# Reading the interface between a minibinder and a DUF5615 protein

The target was a bacterial DUF5615 domain-containing protein.

Target sequence: MKILIDMNLSPDWVAVLNKYNIEAVHWSTIGKPDAKDTVIMEWARDNNYIVFTHDLDFGTLLAATQANTPSVIQVRTQDVLPASIENLVVSALSQFETQLINGALVTIDQATSKVRILPIIPKSK

Starting binder: PSAAEREEDKKRRIRQLLEDALDTMDQMDREHEADPGAMTEQQLYERFMRLWAETMAQIQAVYMEQ

Folding the sequences together gives this model.
């Protein structure tokens, strides 16, 4: 499982996820800092990455296109530094690995300690 | 309104649809925690999935507007 970390999250997440043997890259090492969300999503899909973000816009793109990739992990917490939410994020990745491979929006809400999985359901033609 | 303004309005509306759905799911969780006997975990999950399917359809409709 490979994780692409959005510009809105700390690059320190790379080392944190690597500690758990989870391959991760931060977008700042891949493309332009001001890249449109669609460019980031297309790159993640083409390279088999799951998008890790604090931004609602990636989840809305996934829902709008109803493509089953890339999956998105969205944190809905006030503090998104690894020290605050590391275990919650790693637990969610482990628990929902199959669903993340198949296409889903996962939301993490620290206030309720709730991890929510929202599968992408293709529309009939 | 310019094309850029229309695109920004669509993004705002789509963001609001997702945010409202997540807030509604959070409210349903809080209600279930307060009265767990009112419905089963499976019934709650089915309500979440129905809301999510409706939300995705609404988001897609806005996304496809000219």
């Amino acid at each position: 499982m490979k994780i692409l970390i959005d510009m809105n999250l700390s690059p320190d997440w790379v080392a944190v996820l690597n500690k758990y043997n989870i391959e991760a890259v931060h977008w700042s090492t891949i493309g332009k800092p001001d890249a449109k969300d669609t460019v980031i999503m297309e790159w993640a899909r083409d390279n088999n990455y799951i998008v890790f973000t604090h931004d609602l816009d990636f989840g809305t793109l996934l829902a709008a296109t109803q493509a089953n990739t890339p999956s998105v992990i969205q944190v809905r917490t006030q503090d998104v530094l690894p020290a605050s939410i590391e275990n919650l994020v790693v637990s969610a990745l482990s628990q929902f690995e199959t669903q993340l491979i198949n296409g889903a929006l996962v939301t993490i809400d620290q206030a309720t300690s709730k991890v929510r999985i929202l599968p992408i359901i293709p529309k009939s033609k | 309104p310019s094309a850029a303004e229309r695109e920004e309005d669509k993004k705002r509306r789509i963001r609001q649809l997702l945010e409202d759905a997540l807030d509604t799911m959070d409210q349903m969780d809080r209600e279930h925690e307060a009265d767990p006997g009112a419905m089963t975990e499976q019934q709650l999950y089915e309500r979440f999935m129905r809301l999510w399917a409706e939300t995705m359809a609404q988001i897609q409709a806005v996304y496809m507007e000219q």

All structures and binding effects here were computed rather than measured, and they may be mistaken.

## The far end of helix 2

Under p.Tyr63Asn, predicted binding to the target was essentially unaffected. The binder's Tyr63 had rested against target Ala64 and Thr65. The smaller asparagine let go of Thr65 but stayed beside Ala64 and hydrogen-bonded to its backbone, perhaps making up for the missing ring. The starting design remained the baseline, the best design so far, from which each candidate was made.

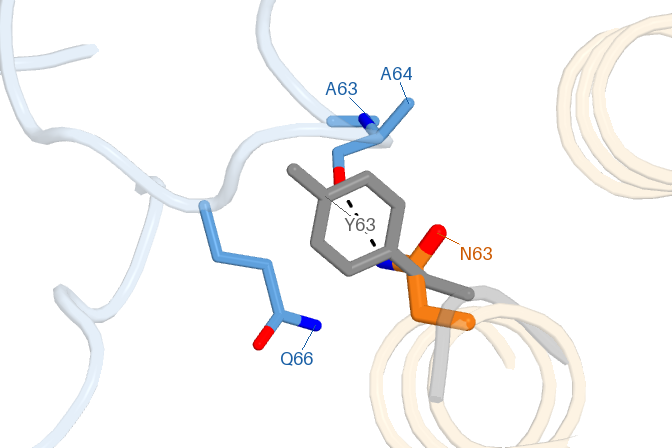
The p.Tyr63Asn site, with the old binder laid onto the new pose, the old side chain in gray, the new one in orange and target Ala63, Ala64 and Gln66 in blue. Dashes in these pictures mark polar contacts in a single prediction; some don't hold up in repeat predictions, and the text doesn't count them.

With p.Gln60His, the modelled complex stayed about as strong as before. The binder's Gln60 had hydrogen-bonded to target Gln66 and Lys123. Histidine instead leaned on Gln66 and bonded to the backbone of target Ala64, so one polar arrangement seemed to substitute for another. The replacement was not kept.

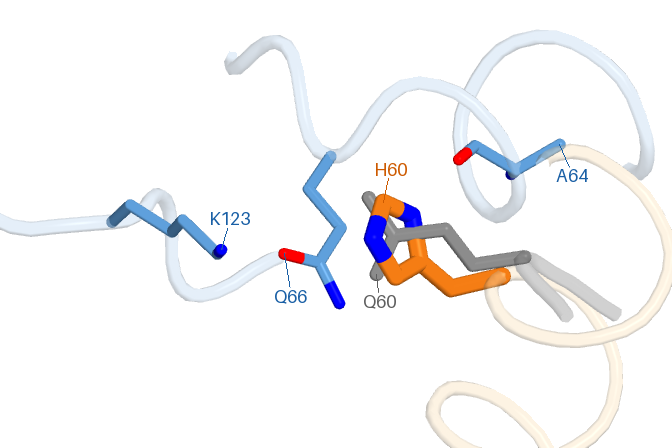
The p.Gln60His replacement beside target Ala64, Gln66 and Lys123.

Where p.Ala57Glu was made, the binder's predicted affinity was preserved. Its Ala57 had no lasting contact with the target, and even the longer glutamate only grazed target Gln66. The new charge probably lay too far toward the edge of the interface to matter, and the baseline stood.

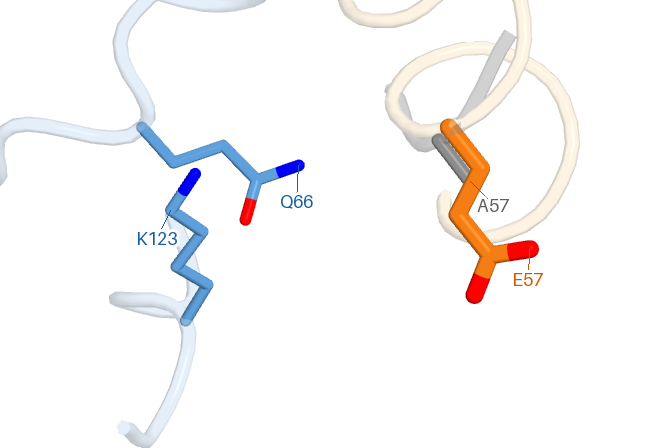
The p.Ala57Glu replacement with target Gln66 and Lys123.

## The middle of helix 2

Relative to the baseline, p.Trp52Val with p.Ile59Val made a far poorer predicted binder, and both were dropped. The binder's Trp52 had lain against target Leu118 and hydrogen-bonded to the backbone of Pro119, while its Ile59 had met target Ala63 and Ala64. Valine is smaller than either residue and lacks tryptophan's ring NH, which could explain the loss. However, the candidate could not be placed reliably on the target, and the two effects could not be separated.

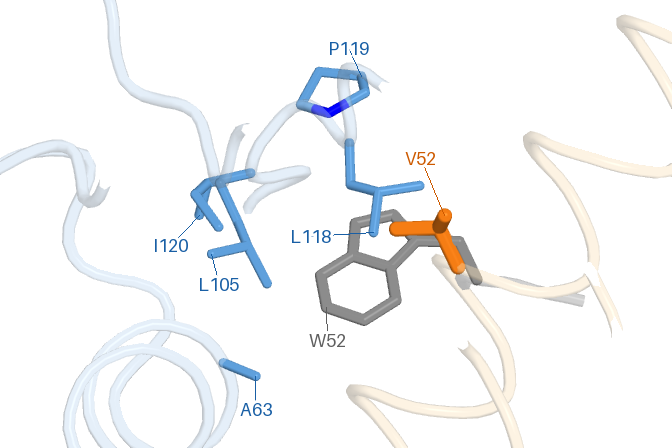
The p.Trp52Val site, with the variant laid onto the earlier design's pose, near target Leu105, Leu118 and Pro119.

In the p.Met56Val variant, computed recognition of the target was about equal to that of the baseline, which stayed in place. The binder's Met56 had touched target Ile120, whereas the shorter, branched valine met target Gln66. That particular hydrophobic contact with Ile120 therefore looked dispensable.

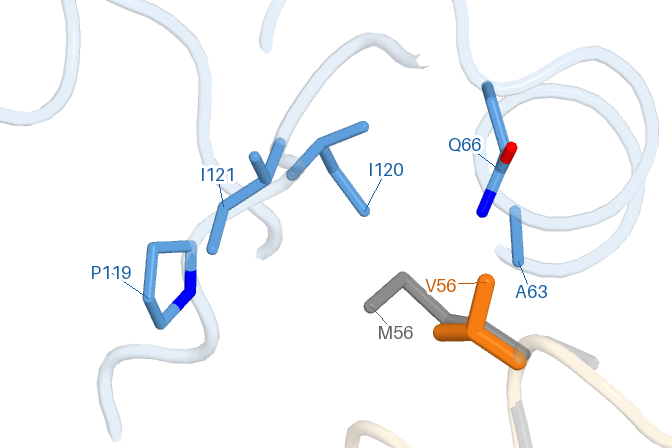
The p.Met56Val replacement among target Ala63, Gln66 and Ile120.

Under p.Ala57Val, expected binding was much the same, and the replacement was set aside. Neither alanine nor valine made steady contact with the target, so extra hydrophobic bulk apparently had nothing to cover here. Elsewhere, binder Asp29 lost its salt bridge to target Lys114 at no evident cost.

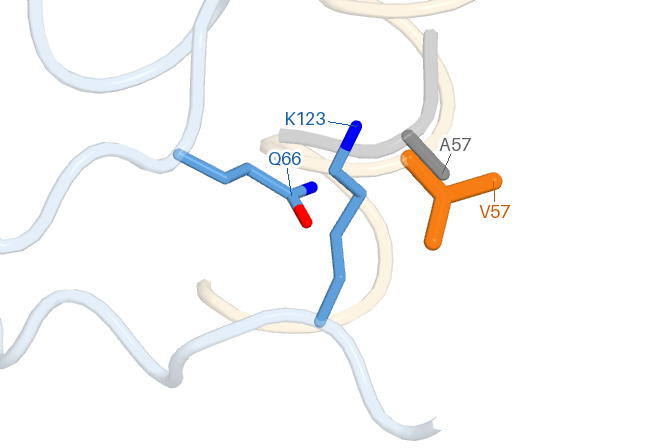
The p.Ala57Val replacement with target Gln66 and Lys123.

## Charged and hydrophobic contacts across both helices

Owing to p.Asp26Ala and p.Ile59Glu, the predicted complex weakened. On helix 1, the binder's Asp26 had formed salt bridges with target Arg76 and Arg116, which alanine cannot do. On helix 2, glutamate put a charge where isoleucine had covered target Ala63 and Ala64. Either change might have hurt, but there was no trustworthy bound structure to inspect, and neither was kept.

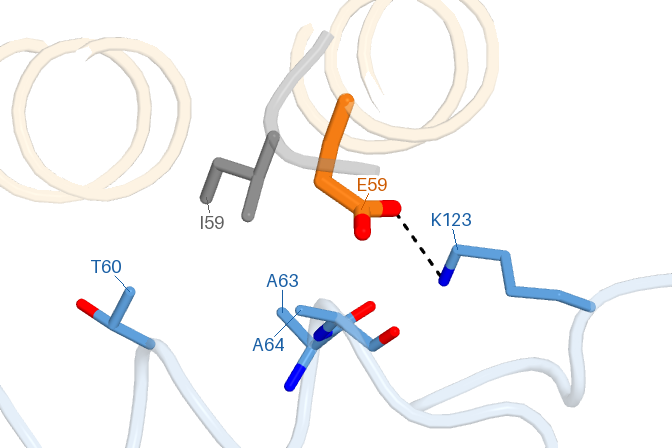
The p.Ile59Glu replacement near target Thr60, Ala63 and Ala64.

Where p.Glu19Pro and p.Leu22His were made, computed affinity slipped, so the baseline held. Binder Glu19 had rested on target Leu56, and binder Leu22 on target Arg76 and Thr107. Proline lacks the backbone NH needed for a helical hydrogen bond and may have distorted helix 1, while histidine is more polar than leucine. Both explanations remained guesses, since the candidate's position on the target was uncertain.

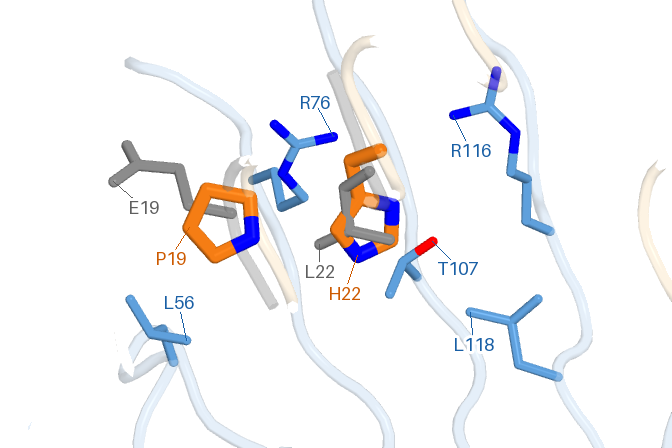
The p.Leu22His and p.Glu19Pro replacements with target Leu56, Arg76 and Thr107.

Relative to the baseline, p.Met56Lys with p.Ile59Met gave a roughly equivalent binder in the predictions. The binder's Lys56 traded hydrophobic contact with target Ile120 for hydrogen bonds to the backbone of Pro119 and Ile120, which may have accommodated its charge. Its Met59 still covered target Ala63 and Ala64 and also reached Thr60. The new contacts brought no net gain, and the pair was not carried forward.

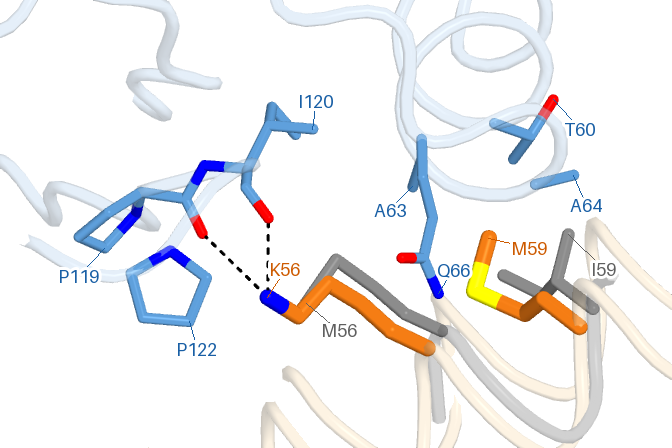
The p.Met56Lys and p.Ile59Met replacements with target Thr60, Ala64, Pro119 and Ile120.

In the variant combining p.Phe48Trp and p.Met56Trp, predicted recognition was poorer than in the baseline. Binder Phe48 had only brushed target Arg116, while binder Met56 had sat against target Ile120. One or both of the bulky new rings may have crowded the interface, although no dependable pose emerged to show it. Both were discarded.

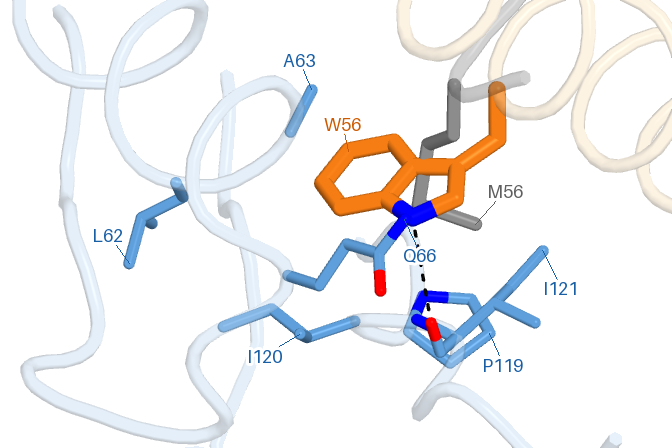
The p.Met56Trp replacement among target Ala63, Gln66, Pro119 and Ile120.

## Around target Thr60, Arg116 and Leu118

Under p.Ile14Met and p.Ile59Met, predicted binding was far better, and this candidate became the baseline. The binder's Met14 touched target Thr60, as isoleucine had, while its Met59 shifted from target Ala63 and Ala64 to Thr60 and Ala64. Two flexible, unbranched side chains, one from each helix, may have fitted around that threonine more comfortably. The contacts alone did not explain so large a gain, since Met59 had also reached it alongside Lys56 without a net benefit.

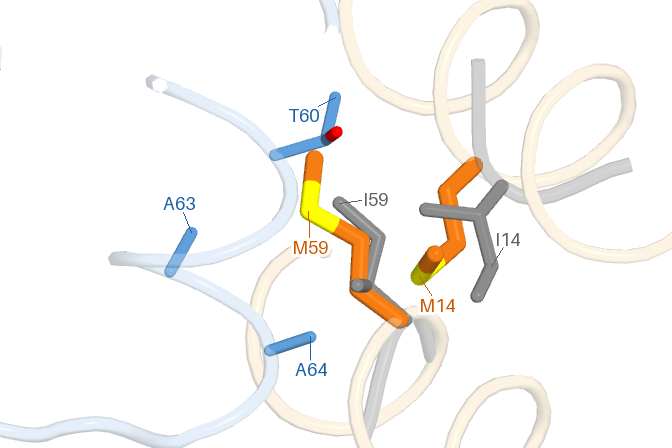
The p.Ile59Met and p.Ile14Met replacements with target Thr60, Ala63 and Ala64.

Owing to p.Phe48Gln, the modelled complex strengthened. Phenylalanine on helix 2 had made only glancing contact with target Arg116, but glutamine hydrogen-bonded to it. An amide oxygen is a natural partner for arginine's hydrogen-bond donors, which probably suited this polar spot better than a loosely placed ring. Gln48 joined the two methionines in the baseline.

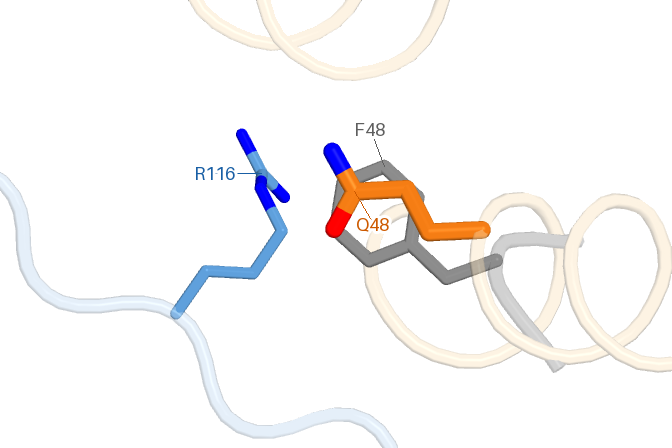
The p.Phe48Gln replacement beside target Arg116.

Where p.Met14Tyr and p.Trp52Thr were made, expected affinity fell steeply. In the baseline, binder Trp52 spanned target Ala63, Leu105 and Leu118 and bonded to the backbone of Pro119, whereas threonine retained only Leu118. Binder Tyr14 left target Thr60 for Phe58, Gly59 and Leu62. The whole binder shifted, and its Arg15 lost the salt bridge to target Asp57. Adding bulk on one helix while removing it from the other seemed to unseat the design, and the pair was rejected.

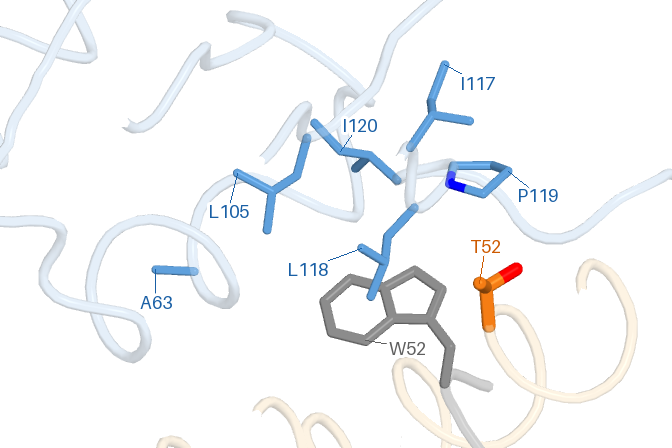
The p.Trp52Thr replacement with target Ala63, Leu105, Leu118 and Pro119.

Relative to the baseline, p.Asp26Trp with p.Trp52Phe made a poorer predicted binder and was not adopted. The binder's Trp26 lay against target Asp109, removing a close pairing of negative charges but also the salt bridges to target Arg76 and Arg116. Its Phe52 touched target Leu118 and Ile120 but had no ring NH to offer the Pro119 backbone. Both sites lost polar interactions, so either could have been responsible.

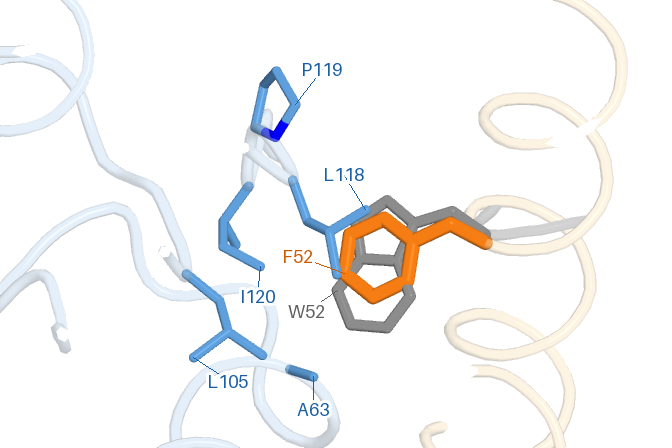
The p.Trp52Phe replacement near target Leu118, Pro119 and Ile120.

In the variant carrying p.Met14Val and p.Leu18Ile, computed recognition was far poorer than in the baseline, which was retained. Binder Val14 still reached target Thr60. Binder Leu18, however, had nestled against target Leu56, Thr60 and Leu105, and isoleucine merely skimmed the first two. The binder's Met59 lost Thr60 as well. Both new residues branch close to the backbone, suggesting that this patch needed reach and shape as well as hydrophobicity.

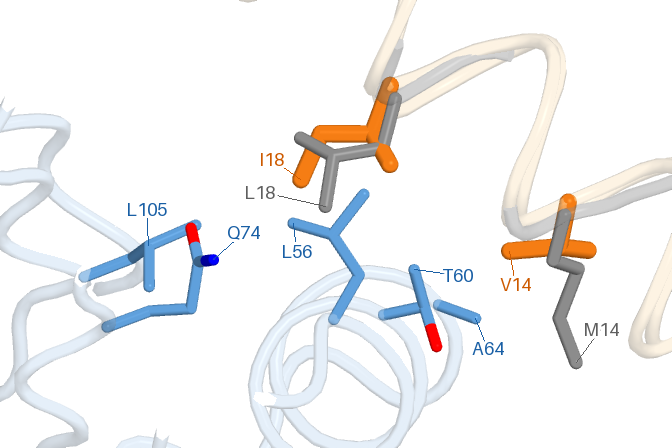
The p.Leu18Ile and p.Met14Val replacements with target Leu56, Thr60 and Leu105.

## From target Leu56 across to the Pro119 strand

Under p.Glu19Leu and p.Tyr45Trp, binding was predicted to be better, and both entered the baseline. Binder Leu19 kept the contact with target Leu56, now matching one hydrophobic side chain with another. On helix 2, Tyr45 had found no steady partner, but the larger tryptophan reached target Ile117 and Pro119. Either or both could have supplied the gain, which came even though binder Asp23 and Asp26 lost their salt bridges to target Arg76.

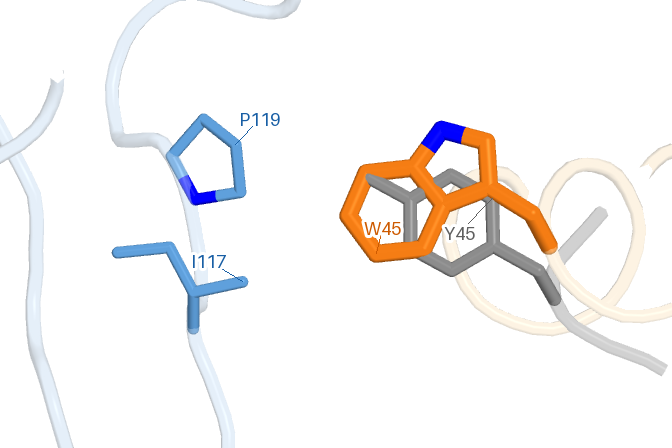
The p.Tyr45Trp replacement beside target Ile117 and Pro119.

Owing to p.Met25Glu and p.Gln48Glu, the computed complex weakened sharply, and neither was kept. Binder Met25 had lain across target Arg116 and Leu118, while binder Gln48 by now only grazed Arg116. Acids near an arginine might look attractive, but burying a charge against leucine is costly, and the binder already had Asp26 and Asp29 nearby. With no reliable bound arrangement, that explanation stayed tentative.

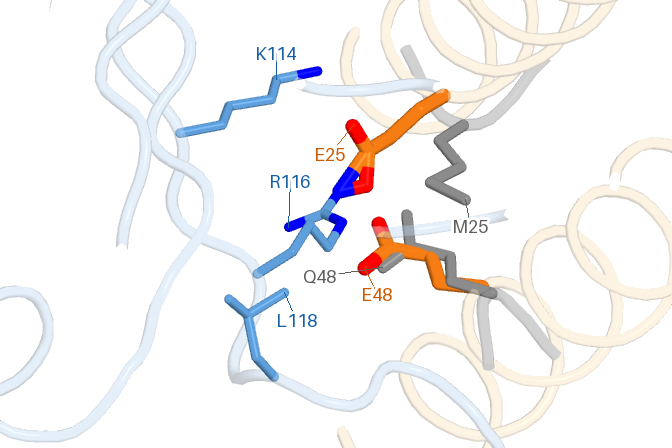
The p.Met25Glu and p.Gln48Glu replacements with target Lys114, Arg116 and Leu118.

## Along the target helix bearing Thr60 and Ala64

Where p.Met59Ile and p.Gln60Arg were made, predicted affinity was preserved and the baseline did not change. The binder's restored Ile59 covered target Thr60, Ala63 and Ala64. Its Arg60 rested on Ala64 and bonded to that residue's backbone, where glutamine had made only faint contact. This hinted that Met14 mattered more than Met59 in their earlier joint gain, although the arginine could have masked a loss.

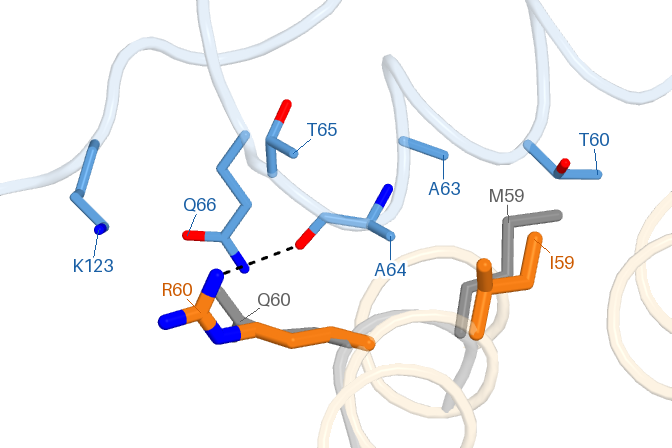
The p.Met59Ile and p.Gln60Arg replacements along target Thr60, Ala63, Ala64 and Gln66.

Relative to the baseline, p.Leu18Asn with p.Met25Tyr produced a far poorer binder in the predictions, and the pair was dropped. Binder Leu18 had touched target Thr60 and Leu105, whereas asparagine met Leu56 and hydrogen-bonded to Thr60 but gave up Leu105. Binder Tyr25 retained methionine's partners, target Arg116 and Leu118. Elsewhere, the binder's Met14, Leu22 and Trp45 lost target Thr60, Thr107 and Ile117, respectively. A polar residue in a hydrophobic site, a bulkier ring or both may have loosened the wider fit.

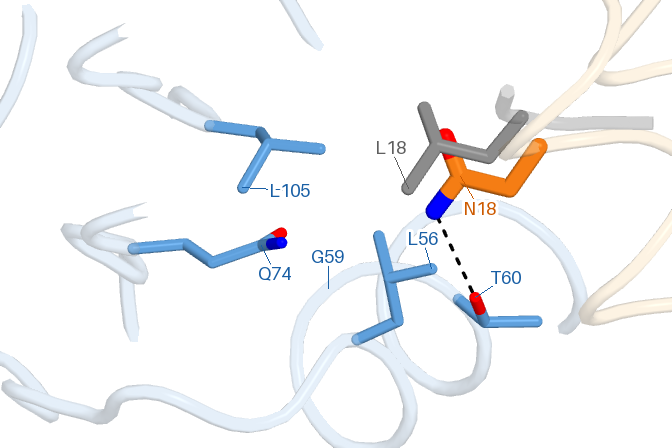
The p.Leu18Asn replacement among target Leu56, Thr60 and Leu105.

## The whole interface

The best design overall carried p.Ile14Met, p.Glu19Leu, p.Tyr45Trp, p.Phe48Gln and p.Ile59Met. It was predicted to bind far better than the starting design, through a confidently modelled interface.

Final binder: PSAAEREEDKKRRMRQLLLDALDTMDQMDREHEADPGAMTEQQLWERQMRLWAETMAQMQAVYMEQ

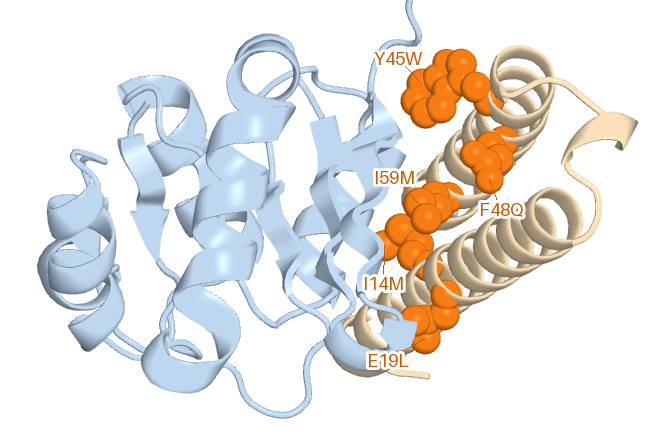
The whole final complex, with the target in pale blue, the binder in pale orange and the side chains that differ from the start as orange spheres.

On the binder's helix 1, the predictions favored hydrophobic side chains with enough reach: Met14, Leu18 and Leu19 over target Leu56, Thr60 and Leu105, Leu22 against target Arg76 and Thr107, and Met25 across target Arg116 and Leu118. Complementary charges flanked them, with binder Arg15 paired to target Asp57, and binder Asp26 and Asp29 facing target Lys114 and Arg116.

On helix 2, they favored Trp45 and Trp52 along the target strand from Ile117 to Pro119, with Trp52 also supplying a hydrogen bond to the target's backbone. A neutral, polar Gln48 near target Arg116 was the only gain traced to a single replacement. Binder position 59 accepted methionine or isoleucine, while positions 56, 57, 60 and 63 tolerated some variety without improving.

The warnings all came from paired replacements, so they applied less surely to any one position. Within that limit, the predictions argued against shrinking the binder's Trp52, exchanging its Leu18 for a polar or differently branched residue, removing the acid at 26, putting proline at 19 alongside histidine at 22, placing tryptophans at 48 and 56, or adding negative charge at 25, 48 and 59.